# Nanobody substitutions at the interface with a DUF86 domain-containing protein

Target, a DUF86 domain-containing protein: MSEKGLEREWRFYIDDMVGFGEKVLSYTDGLDQIGFLNDDLIYDATLRNLELIGEAATRIPDEVRQRYPEVPWRLIIATRNRLIHAYLGIDEDTVWSIIQDNVPELLEYLKTIRNESKVDISTENDLFD

Starting nanobody, numbered sequentially like the target: EVQLVESGGGLVQPGGSLRLSCAASGRTSSIHVMAWYRQAPGKGRELVAGILNNGKTDYADSVKGRFTISRDNAKNTLYLQMNSLRPEDTAVYYCAAAFWFMLGSDRYLAENLQYWGQGTLVTVSS

All structures and effects were derived by computation rather than by experiment.

## The CDR3 core and its surroundings

The binder with W100F/F101Y/L103Y was a weaker predicted hit than the starting sequence. In CDR3, W100 had nestled among target P72, L75, I76, I98 and L106 and hydrogen-bonded to target T79, while F101 and L103 packed nearby. Phenylalanine cannot form that bond, but the design could not be placed reliably, and no single substitution could be blamed.

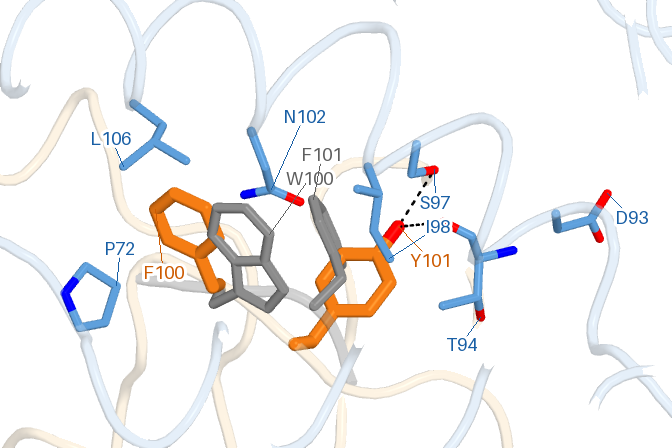
W100F/F101Y near target P72, S97 and I98, with old side chains gray, new ones orange and target residues blue. These views use one predicted model apiece and draw its polar contacts as dashes; the description keeps to bonds found in a majority of the models.

With H32Y, the binder was predicted to bind less tightly. H32 in CDR1 had rested against target D101. The larger tyrosine may have fitted poorly, although no dependable binding geometry emerged to support this.

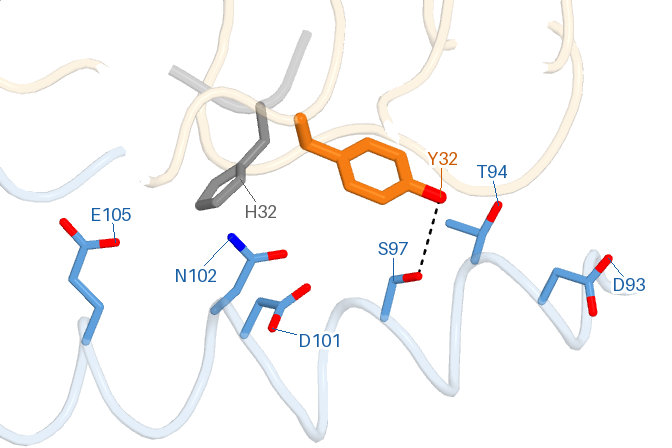
H32Y near target D101, N102 and E105.

Relative to the parent sequence, L103N/D106G made the modelled interaction much weaker. L103 had packed against target R82, L83, I90, T94, V95 and I98, whereas D106 only grazed R82. A polar residue in that largely hydrophobic patch was the likelier cause, though the binder's placement was uncertain.

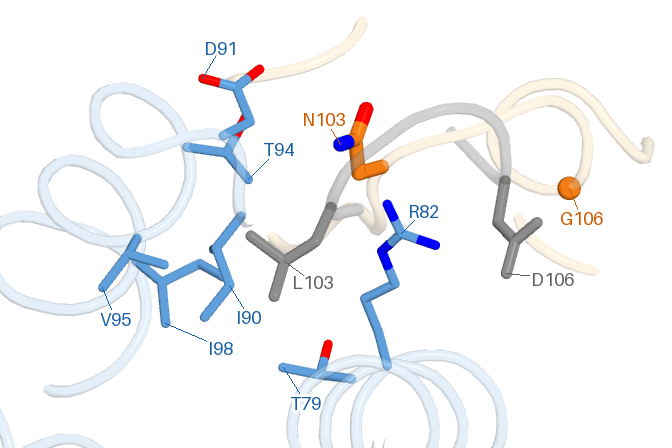
L103N/D106G near target R82, V95 and I98.

With Y115K, predicted binding was essentially unaffected. Y115, at the end of CDR3, had only brushed target E70, and lysine found no stable partner. The substitution was not retained.

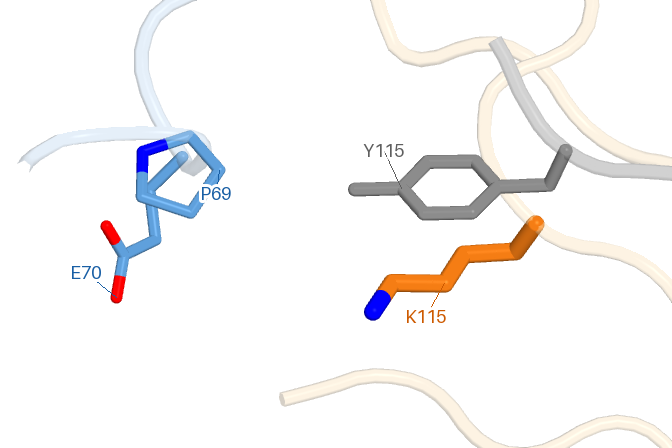
Y115K near target P69 and E70.

Computed affinity after W100M/F101H stood below that of the parent sequence. Methionine lacks the broad ring and hydrogen-bond donor of W100, and histidine is more polar than F101, which had lain against target S97. Either could have mattered, as the new contacts could not be assigned reliably.

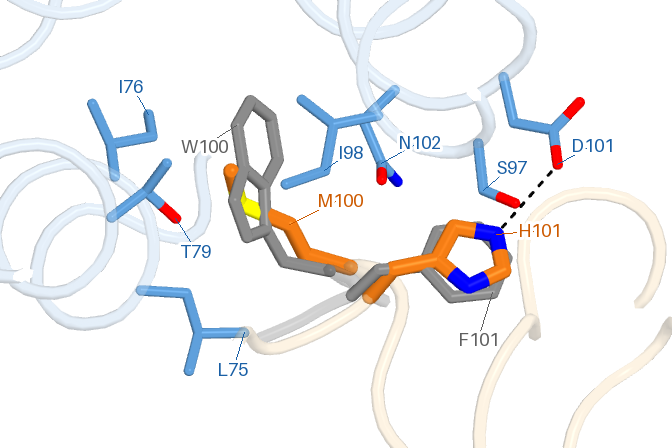
W100M/F101H near target T79, S97 and I98.

## The CDR3 flanks and target R74

Carrying F99T/N112D, the binder was expected to attach far more firmly, and this design became the parent sequence. T99 kept the backbone hydrogen bond to target N102, while D112 still packed against target L75 and added a salt bridge to target R74. Elsewhere, binder H32, N54 and K56 gained contacts with target E105, S97 and D91, respectively. The smaller residue at 99 may have let the loops settle better, but this design did not separate the two substitutions.

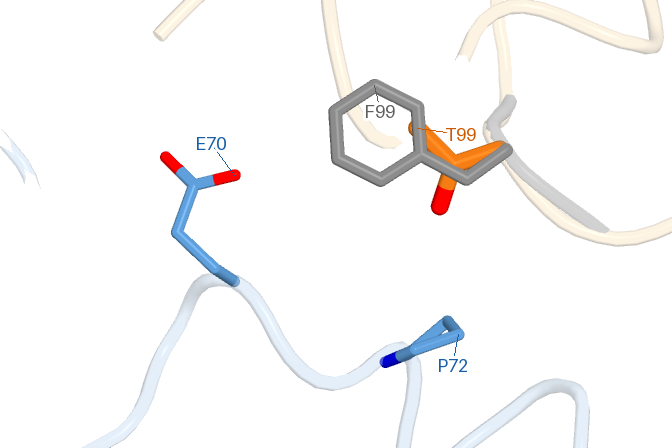
F99T near target E70 and P72.

The binder with T99Q was a much weaker predicted hit than its parent. The backbone bond to target N102 persisted, although binder E111 lost its backbone bond to target R74. The contacts explained little; a compact side chain may suit position 99 better than glutamine or phenylalanine.

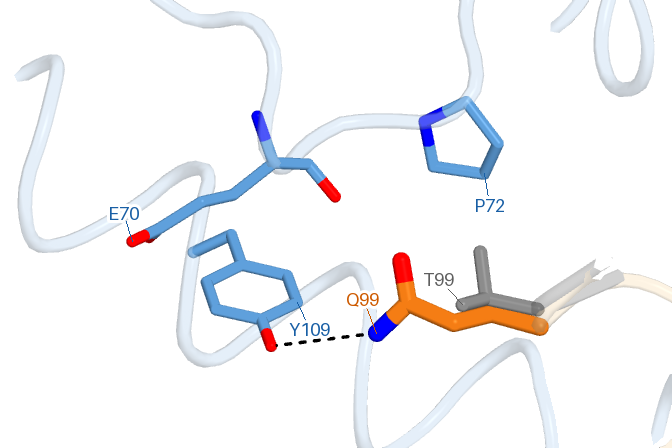
T99Q near target E70, P72 and Y109.

With L103V/E111D/D112P, the modelled binder appeared to bind far less tightly, and it shifted on the target. V103 exchanged leucine's extensive packing for a backbone hydrogen bond to target D91. Both salt bridges to target R74 disappeared, leaving P112 merely resting against it. New CDR1 bonds to target E105 and E108 evidently did not compensate.

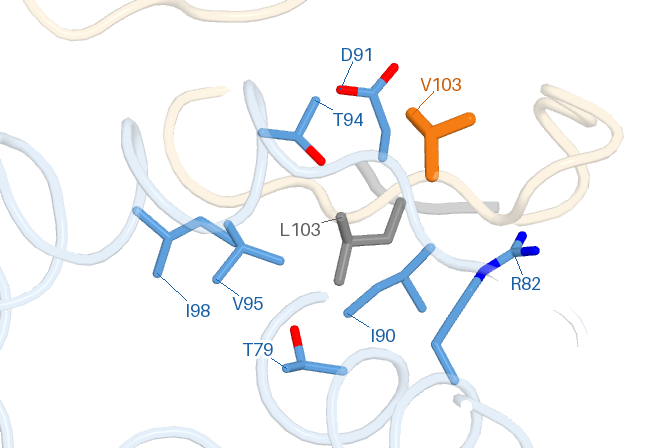
L103V near target R82, D91 and V95.

Relative to the parent sequence, E111D alone made the predicted interaction neither stronger nor weaker, and it was not kept. The shorter aspartate gave up the salt bridge and backbone bond to target R74, while binder L103 gained packing against target T79. The E111 contacts therefore seemed dispensable, pointing to the other substitutions in the preceding design.

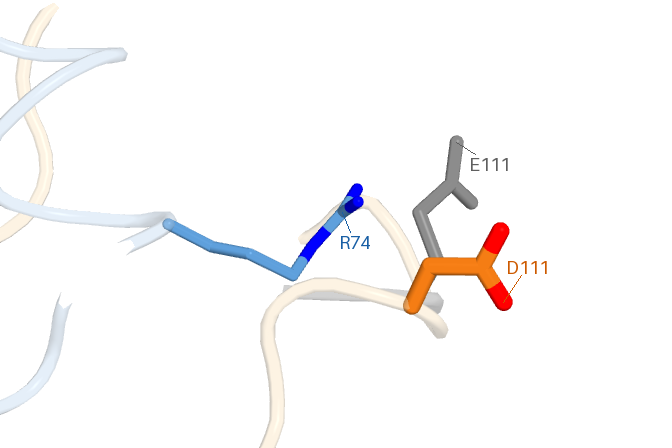
E111D beside target R74.

With R27K/M102Q/E111W, predicted binding suffered greatly. The salt bridge from binder position 27 moved from target E70 to E105, and binder H32 lost its contacts with target D101 and E105. Q102 still packed against target L75, but W111 no longer held target R74. Since E111D had been tolerated, the disturbed CDR1 or the bulk of tryptophan may have mattered more than that lost contact.

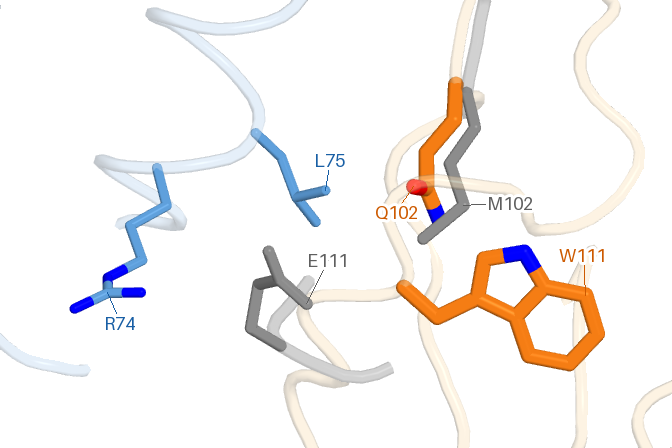
M102Q/E111W near target R74 and L75.

## Contacts across the three loops

Computed affinity after H32R/K56R/A110P stood above that of the parent sequence, and all three were carried forward. R32 replaced histidine's packing and hydrogen bond with a salt bridge to target E105. R56 in CDR2 preserved a salt bridge to target D91, although binder R107 lost its own, and position 110 still made no lasting contact. A positive charge facing the acidic helix plausibly helped, as might stiffening of CDR3 by proline, but neither was tested alone.

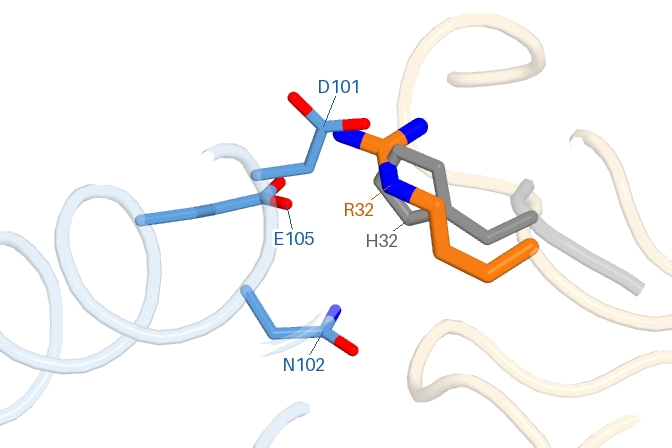
H32R near target D101, N102 and E105.

Carrying F101P, the binder was expected to attach far less firmly. F101 had packed against target T94, S97, I98 and D101 and formed a backbone hydrogen bond to target N102. Proline retained only the T94 and I98 contacts, probably because it lacks both an aromatic ring and a backbone NH.

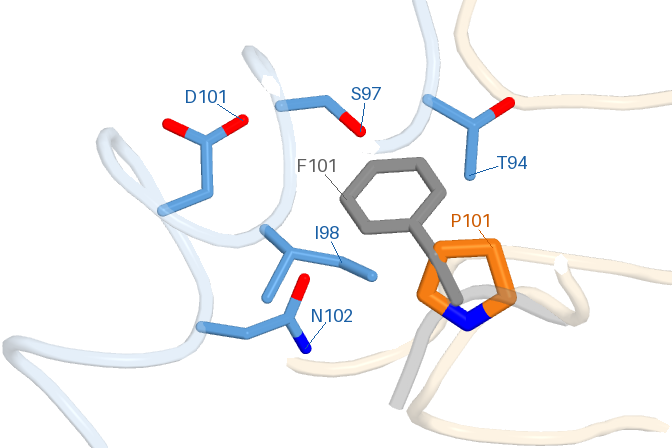
F101P near target S97, I98 and N102.

The binder with S30G/Q114S/Y115I was a much weaker predicted hit than its parent. Q114 had hydrogen-bonded to the backbone of target E70 and packed against target P72; the shorter serine did neither. Positions 30 and 115 had made only glancing contacts, though changing them could have altered loop shape.

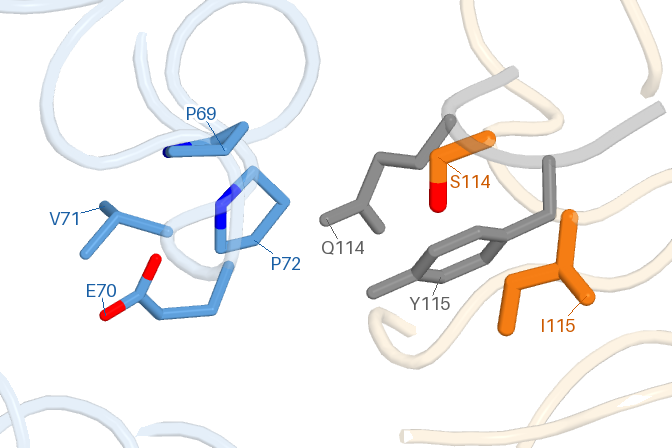
Q114S/Y115I near target E70 and P72.

With D112N, the binder was predicted to bind more tightly, and this design became the parent sequence. The restored asparagine made a hydrogen bond to target R74 in place of the salt bridge and stayed against target L75. Binder R27, S30 and M102 gained contacts with target E70, Y109 and A78, respectively, while binder R56 lost its bridge to target D91. A charge at 112 was thus unnecessary here, suggesting that F99T had driven the earlier gain.

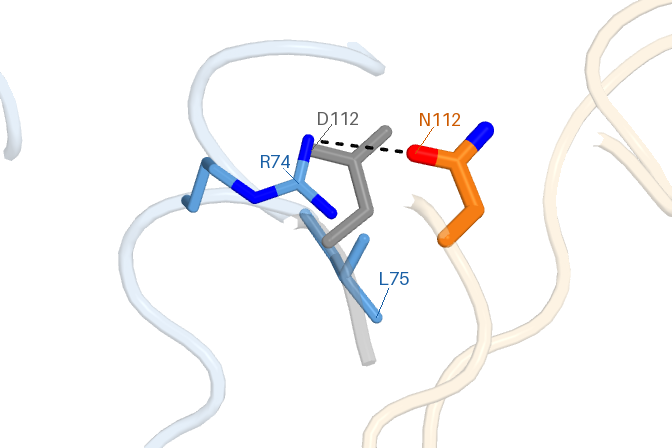
D112N beside target R74 and L75.

## CDR1, CDR2 and the acidic target helix

Relative to the parent sequence, R27Y/N53T/F101R made the modelled interaction much weaker. Y27 lost arginine's contacts with target E70 and Y109, and T53 lost a hydrogen bond to target D101. R101 formed a salt bridge with target D93 but abandoned the aromatic packing and the backbone bond to target N102, apparently a poor exchange.

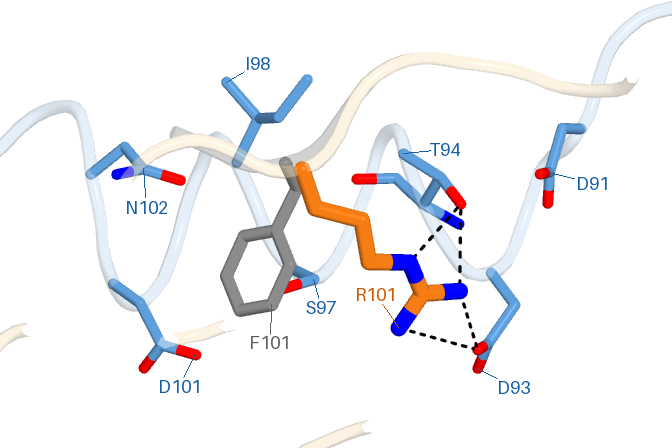
F101R near target D93, T94 and N102.

With R27K/S30Y, predicted binding suffered. K27 formed a salt bridge with target E70, and Y30 packed against target E105 and Y109 and hydrogen-bonded to target E108. However, the parent's hydrogen bonds from both positions to Y109, and from S30 to E105, were lost and may have been worth more.

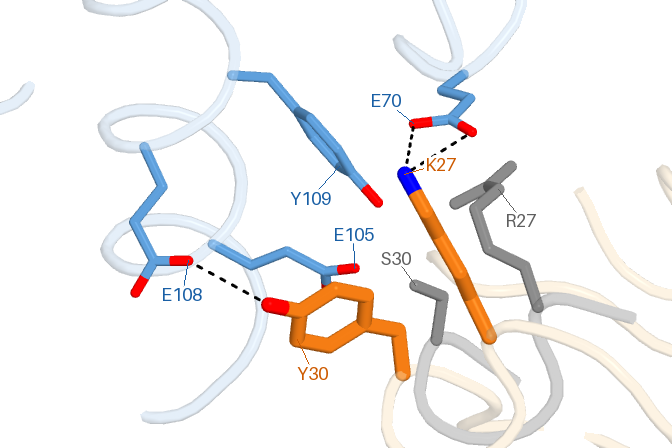
R27K/S30Y near target E70, E105 and Y109.

Computed affinity after N54Q/F101H/Q114M stood far below that of the parent sequence. Q54 lost the hydrogen bond to target S97, and CDR1 lost contacts with target E70 and Y109. Yet H101 preserved most of phenylalanine's contacts and M114 packed against target P72 and L75, so the size of the decline was not well explained.

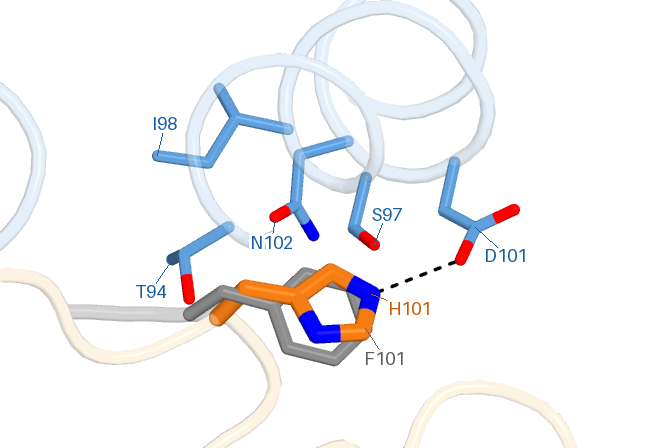
F101H near target S97, I98 and D101.

Carrying S30D, the binder was expected to attach far less firmly. Aspartate kept a hydrogen bond to target Y109 but placed a negative charge beside target E105, serine's other partner. Repulsion was the likely cause.

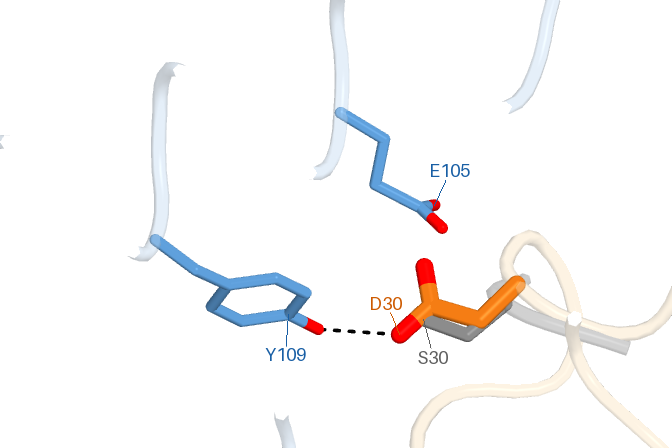
S30D beside target E105 and Y109.

## The assembled interface

The best design carried H32R/K56R/F99T/A110P and was predicted, with a confidently modelled interface, to bind far more strongly than the starting sequence.

Final sequence: EVQLVESGGGLVQPGGSLRLSCAASGRTSSIRVMAWYRQAPGKGRELVAGILNNGRTDYADSVKGRFTISRDNAKNTLYLQMNSLRPEDTAVYYCAAATWFMLGSDRYLPENLQYWGQGTLVTVSS

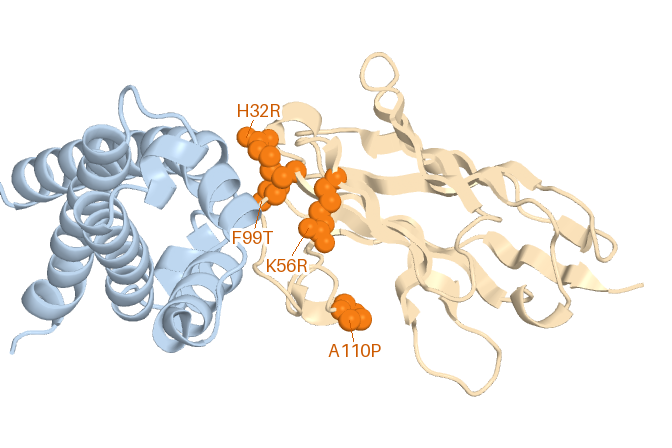
The final complex, with the target pale blue, the binder pale orange and side chains that differ from the start as orange spheres.

The predictions favored a hydrophobic CDR3 core: W100 between target L75, I76 and I98 with a hydrogen bond to T79, F101 against target S97 and I98, and L103 against target L83 and V95. Beside this core, they favored compact threonine at binder position 99, backbone bonds from 99 and 101 to target N102, and neutral asparagine at 112 facing target R74. Along target S97, D101, E105 and Y109, the preferred binder offered positive charge and hydrogen bonds through R27, S30, R32, N53 and N54.

Binder positions 111 and 115 tolerated aspartate and lysine, respectively. The predictions argued against aspartate at 30, tyrosine at 32, glutamine at 99 and proline at 101. Every design that replaced W100 or L103 also fared worse, although each included other substitutions.